Student: The target is UPF0102 protein CL838_01335, from a Crocinitomicaceae bacterium: MQNTRSIGNKGELIALNYFKSLGYTLLQKNWRVLKMEIDMILSFQENIVFVEVKYRENRYYKMAELLSISQEKRLVEAMDIYIRDNEIDCEPRFDLIFVSNQYGINKIYHFPSYIQPTL

The starting minibinder is: QEESDKLYEELLRLAKKMIRNGASPDDLREFIKILKEIYDKNDEAFQYKASPLLTFMKDYLKEQEQ

Modelled complex:
Amino acid sequence: MQNTRSIGNKGELIALNYFKSLGYTLLQKNWRVLKMEIDMILSFQENIVFVEVKYRENRYYKMAELLSISQEKRLVEAMDIYIRDNEIDCEPRFDLIFVSNQYGINKIYHFPSYIQPTL
Amino acid sequence: QEESDKLYEELLRLAKKMIRNGASPDDLREFIKILKEIYDKNDEAFQYKASPLLTFMKDYLKEQEQ
Repeated sequence: MQNTRSIGNKGELIALNYFKSLGYTLLQKNWRVLKMEIDMILSFQENIVFVEVKYRENRYYKMAELLSISQEKRLVEAMDIYIRDNEIDCEPRFDLIFVSNQYGINKIYHFPSYIQPTL
Repeated sequence: QEESDKLYEELLRLAKKMIRNGASPDDLREFIKILKEIYDKNDEAFQYKASPLLTFMKDYLKEQEQ
């Protein structure tokens, strides 16, 4: 069993505040299904948006770490389950928020539709 | 709007591939030029959505050249 990661939530708080400032409404946070987890699920203008958050401190940008194919497949699988269980009819969007903290300064990169489900 | 979304998604897909494959600074510079041209030719909705990608790719190139 894995321990709760309080430090890992720093990026999620930053991302949530970012989305709230843009008018998004939080539906679920750290939603789990089987052994998968979606960091945030939000609504915006009658659309549903799934979000993965990556947080890095005092590192140069390693975009390759964000492009793990195996993690993307798991996130798409989890999203598909949520959609079916909640009978979501609209086209879903799966975004990435990358938060880079360098010397205490956060830079936020928001990539809409970063994870593009097959079909 | 649907074609604009499709265009953004294709640019994002290409960018992810370039980073994943370790594209050269020259190739990154060429991609950024094309991305900027497309950005400039599109409306504000596209520009808002694509702005983080353009910024990230410029920062990435700068780090690869330093």

Tutor: All structures and binding effects discussed here come from a prediction model, not from laboratory measurement.

Student: What happens with E to A at position 9 and K to P at position 16?

Tutor: The design ranks worse, with no reliable pose. Binder E9 lay against target S113 and hydrogen-bonded to Q116. Binder K16 formed a salt bridge with target E72, hydrogen-bonded to the Y114 backbone and touched L67. Proline cannot replace those bonds and may distort the first helix, though neither swap is isolated.

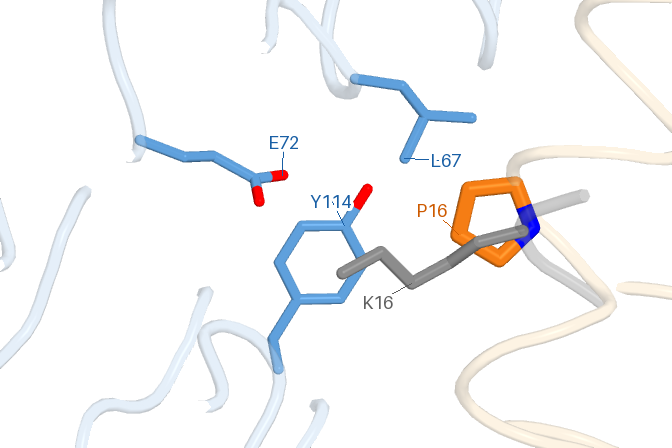
K to P at position 16, overlaid on the earlier pose near target L67, E72 and Y114, with the old side chain gray, the new one orange and target residues blue. Here and below, any dashes link polar atoms that lie close in one sampled model; the text goes by what most predictions agree on, which may be fewer bonds.

Student: And E to L at position 9 alone?

Tutor: The predicted effect is positive, and this becomes the reference. Leucine gives up the hydrogen bond and only grazes target S113 and Q116. Elsewhere, binder T55 meets target Y109, while binder I19 leaves target L67. These contacts do not clearly explain the gain.

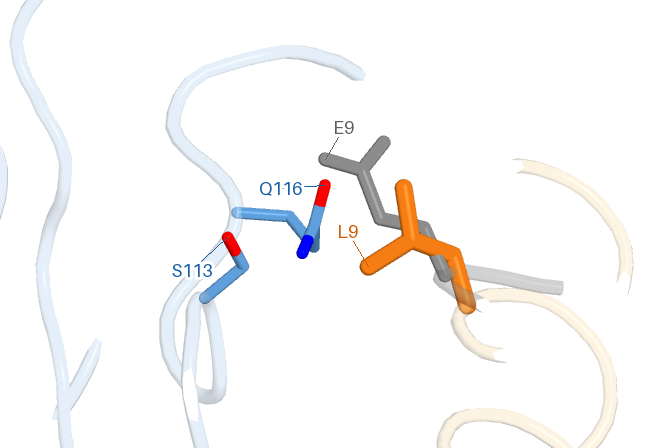
E to L at position 9, beside target S113 and Q116.

Student: What about K to P at position 16 with E to D at position 63?

Tutor: It ranks far worse, and its placement is uncertain. The swaps remove the lysine that held target E72 and Y114 and shorten binder E63, which rested on target M63. Proline is again the likely culprit, but again has a companion.

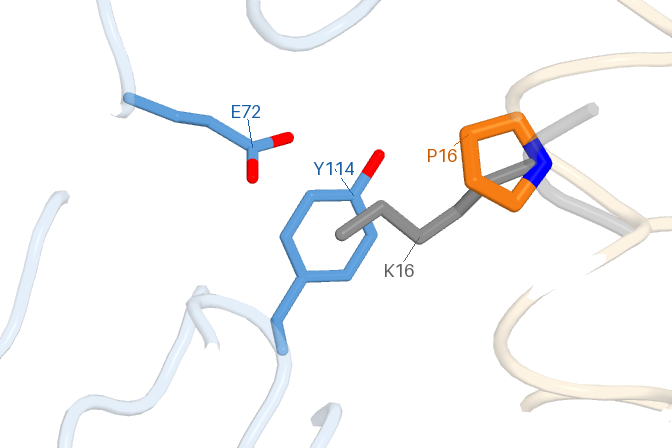
K to P at position 16, overlaid on the earlier pose near target E72 and Y114.

Student: How about Q to S at position 1, E to A at position 10 and T to S at position 55?

Tutor: This design is predicted to bind more tightly, and all three swaps enter the reference. Binder positions 1 and 10 make no lasting target contact before or after. In the third helix, position 55 trades packing against target Y109 for a hydrogen bond to K107. That may help, as may alanine's preference for helices, but the credit cannot be divided.

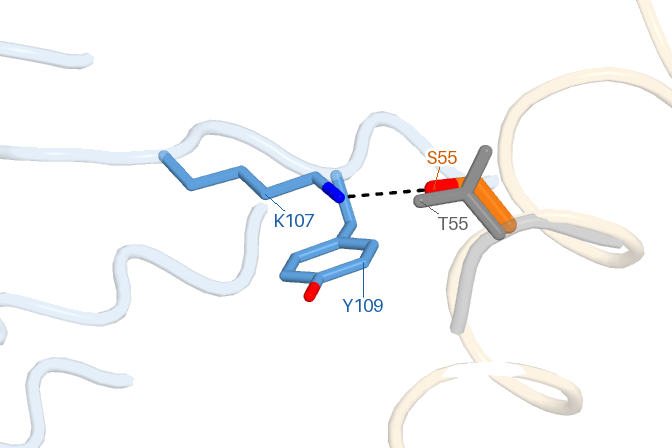
T to S at position 55, near target K107 and Y109.

Student: What do L to D at position 9 and I to V at position 19 do?

Tutor: The calculation strongly disfavors them, although binder D9 hydrogen-bonds to target Q116. The shorter V19 keeps target A64 but loses E65, and binder R20 comes off target I69. Lost packing, or aspartate's poor fit in helices, may outweigh the new bond.

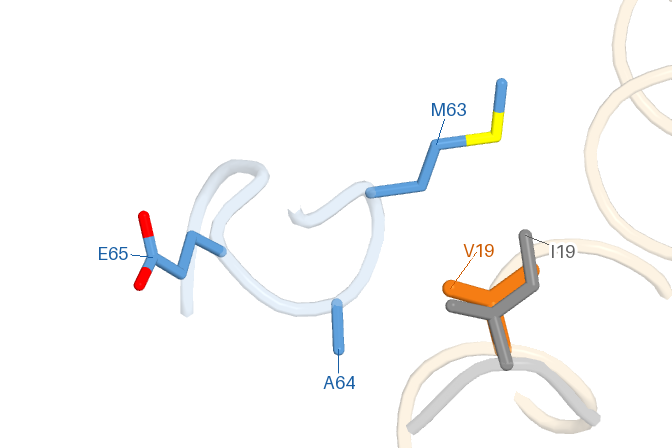
I to V at position 19, near target M63, A64 and E65.

Student: And R to F at position 20?

Tutor: It is predicted to bind much more weakly. The arginine lay against target I69 and formed a salt bridge with E65. Phenylalanine settles on target L67 instead, and binder K16 loses its bridge to target E72. This acidic patch seems to need positive charge more than a hydrophobic ring.

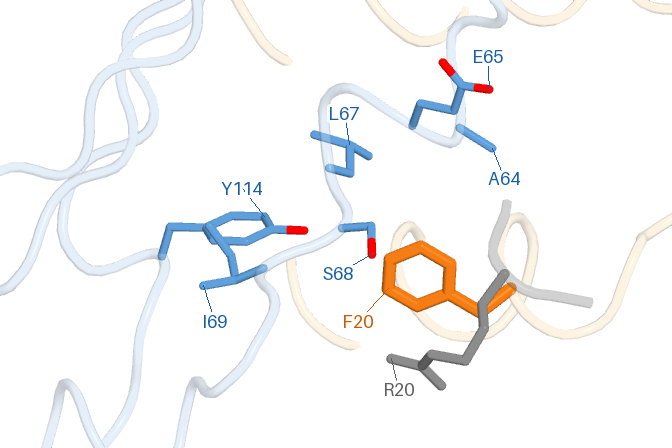
R to F at position 20, near target E65, L67 and I69.

Student: What about L to V at position 53 with D to Y at position 59?

Tutor: The pair ranks far better and joins the reference. Binder position 53 touches target F111 either way. Binder D59 had a salt bridge to target K107 and a hydrogen bond to Y109. Tyrosine instead spreads across target M63, F98, S100, Q102 and Y109 and hydrogen-bonds to R56. Binder E63 also gains a bridge to target R56, and binder Q64 takes over a bond to the target M63 backbone. The ring's broad coverage is a plausible cause, though valine may contribute.

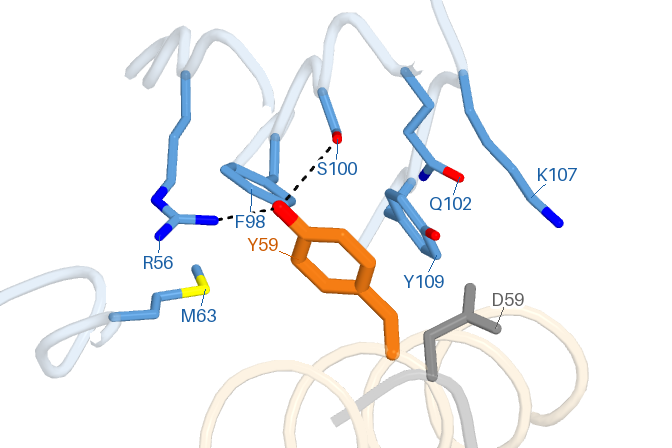
D to Y at position 59, among target R56, M63, F98, S100, Q102, K107 and Y109.

Student: How does L to R at position 12 fare?

Tutor: The predicted effect is strongly negative, and no dependable pose emerges. The leucine rested against target Y114, so a long, charged side chain probably disrupts a snug hydrophobic contact.

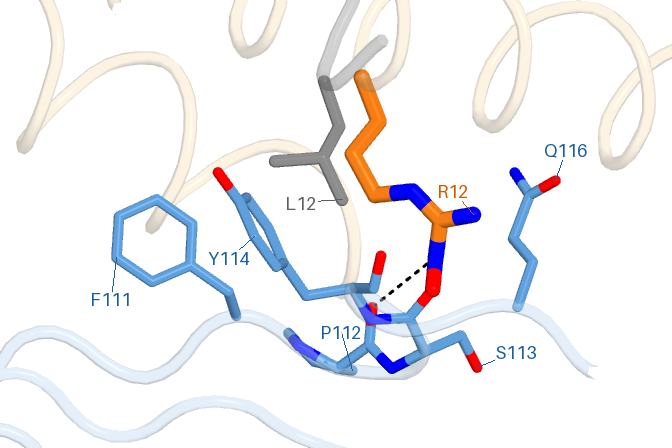
L to R at position 12, near target F111, P112 and Y114.

Student: And Q to L at position 64?

Tutor: That ranks worse. Leucine's side chain cannot make glutamine's hydrogen bond to the target M63 backbone, and it finds no stable contact. Binder Y59 and E63 also lose their bonds to target R56, suggesting that glutamine steadies this end of the helix.

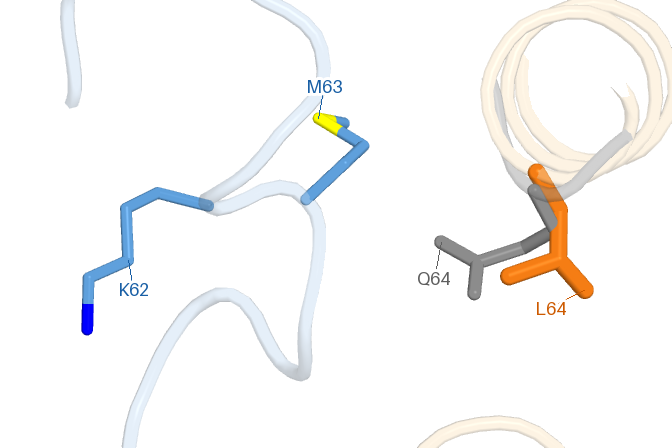
Q to L at position 64, near target K62 and M63.

Student: What does F to E at position 56 do?

Tutor: The calculation heavily disfavors it and gives no trustworthy pose. Binder F56 nestled among target M63, L66, F98, Y109 and F111. Placing a charge in such hydrophobic surroundings is probably costly, as is losing the ring's packing.

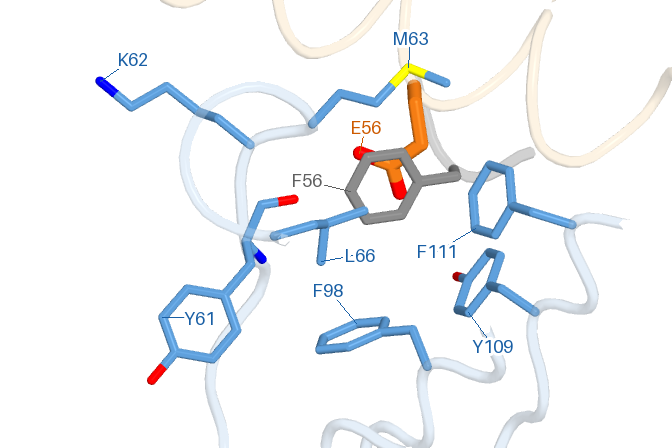
F to E at position 56, among target M63, L66, F98, Y109 and F111.

Student: How about P to N at position 52, S to V at position 55 and Y to D at position 59?

Tutor: Much weaker binding is predicted. Binder N52 keeps proline's contact with target H110 and adds a bond to its backbone, while V55, like the serine, only brushes the target. Binder D59 regains its bonds to target K107 and Y109, but the ring's packing disappears, along with the bonds from binder E63 and Q64. Losing tyrosine may dominate, though it is not isolated here.

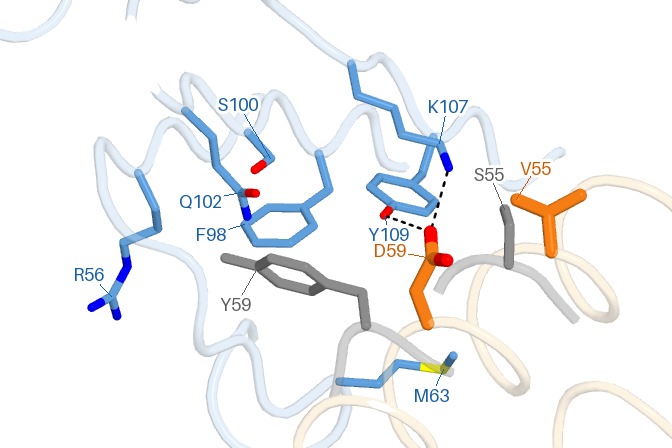
Y to D at position 59 and S to V at position 55, near target R56, F98, K107 and Y109.

Student: And R to S at position 20 with F to Y at position 56?

Tutor: This ranks far below the reference. Binder R20 had bridged target E65 and E72, bonded to the L67 backbone and touched I69; serine keeps none of that. Binder Y56 retains target L66 and F111 but loses M63, F98 and Y109, perhaps because its hydroxyl fits poorly. Either swap could be responsible.

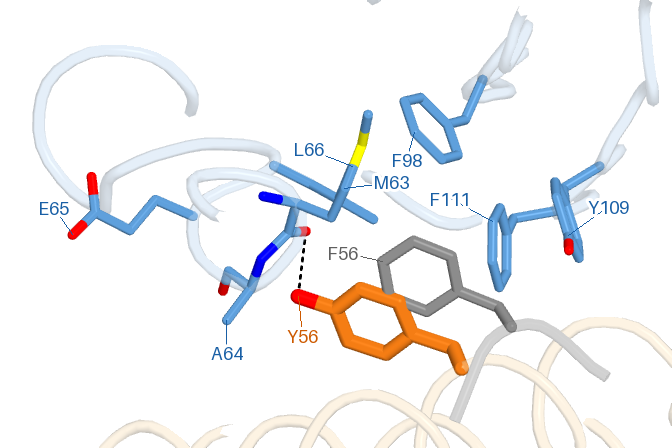
F to Y at position 56, near target M63, L66, F98, Y109 and F111.

Student: What about L to I at position 9, R to W at position 13 and Q to I at position 66?

Tutor: The ranking is essentially unchanged, so the reference stays. Binder I9 packs against target Q116, while W13 loses arginine's hydrogen bond to that residue. At the binder's tip, the previously free position 66 now touches target R59. The effects may be small or may cancel.

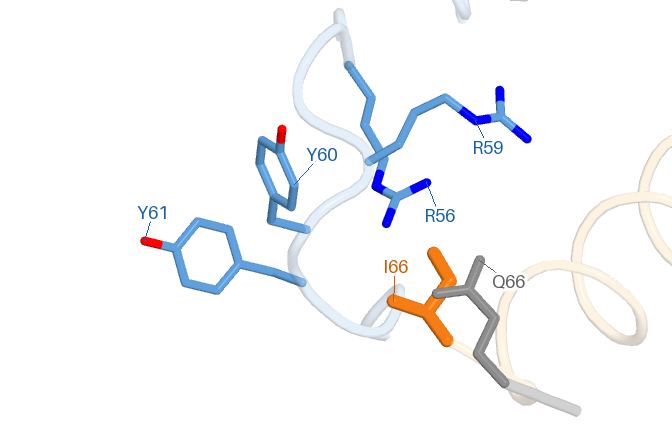
Q to I at position 66, near target R56, R59, Y60 and Y61.

Student: And L to F at position 9 with Q to K at position 66?

Tutor: The predicted effect is large and negative. Binder F9 packs more fully against target S113 and Q116 than leucine did, and K66, like the glutamine, holds nothing on the target. The contacts leave this drop unexplained.

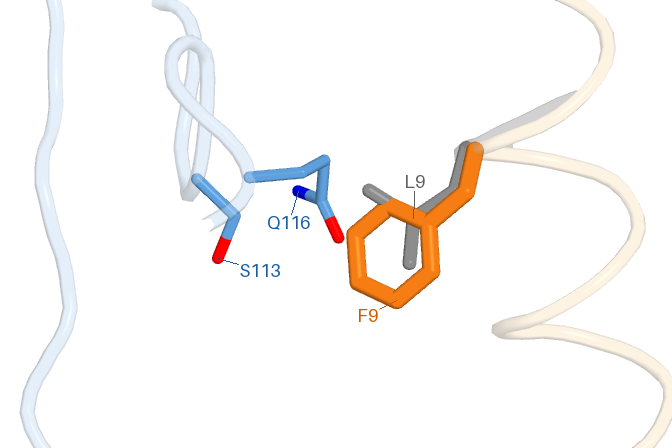
L to F at position 9, beside target S113 and Q116.

Student: What happens with Y to E at position 8?

Tutor: It is strongly disfavored by the calculation. The tyrosine lay against target P112 and hydrogen-bonded to its backbone, and glutamate does neither. An aromatic face pairs well with a proline ring, which likely helps anchor the first helix.

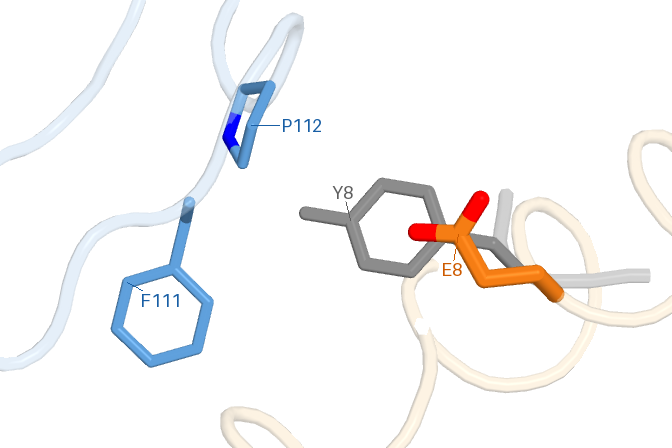
Y to E at position 8, near target F111 and P112.

Student: And Y to Q at position 59?

Tutor: It ranks far worse. Of the tyrosine's partners, glutamine keeps only target M63. Binder R20 also loses its bridge to target E65, and binder Q64 its backbone bond. This lone swap supports the inference that the ring matters, since a flexible polar side chain does not replace it.

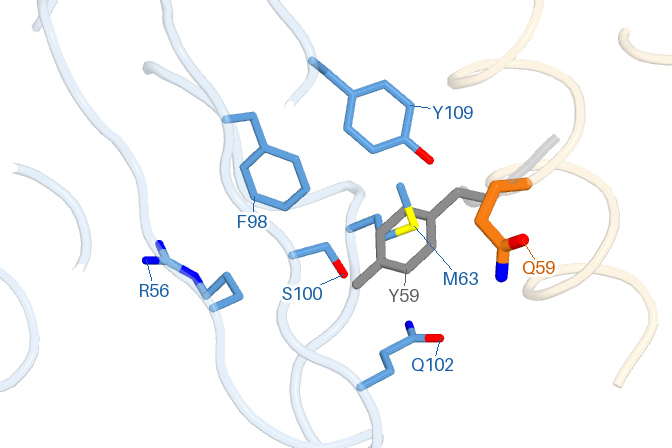
Y to Q at position 59, near target R56, M63, F98, S100, Q102 and Y109.

Student: Which design is best overall?

Tutor: The one that introduced V53 and Y59, also carrying S1, L9, A10 and S55. It ranks far better than the start, with a confidently predicted interface: SEESDKLYLALLRLAKKMIRNGASPDDLREFIKILKEIYDKNDEAFQYKASPVLSFMKYYLKEQEQ

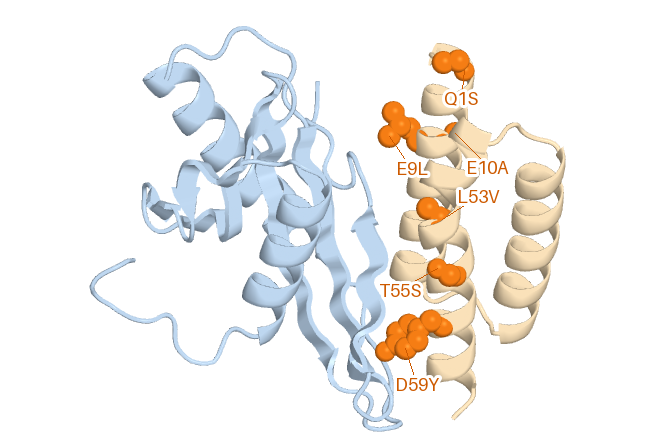
The whole final complex, with the target pale blue, the binder pale orange and side chains that differ from the start as orange spheres.

Student: So what does this target want from a binder?

Tutor: On the binder's third helix, the predictions favor F56 in the hydrophobic patch around target L66, F98 and F111, and Y59 spanning the target's strands toward R56. Polar Q64 bonds to the target M63 backbone, and acidic E63 pairs with target R56.

On the first helix, they favor aromatic Y8 against target P112, hydrophobic L12 against target Y114, and positive K16 and R20 facing target E72 and E65. Leucine is preferred to glutamate at binder position 9.

They disfavor glutamate at binder positions 8 and 56, arginine at 12, phenylalanine at 20, glutamine at 59 and leucine at 64. Proline at 16 also looks unwise, although it only appears alongside other swaps.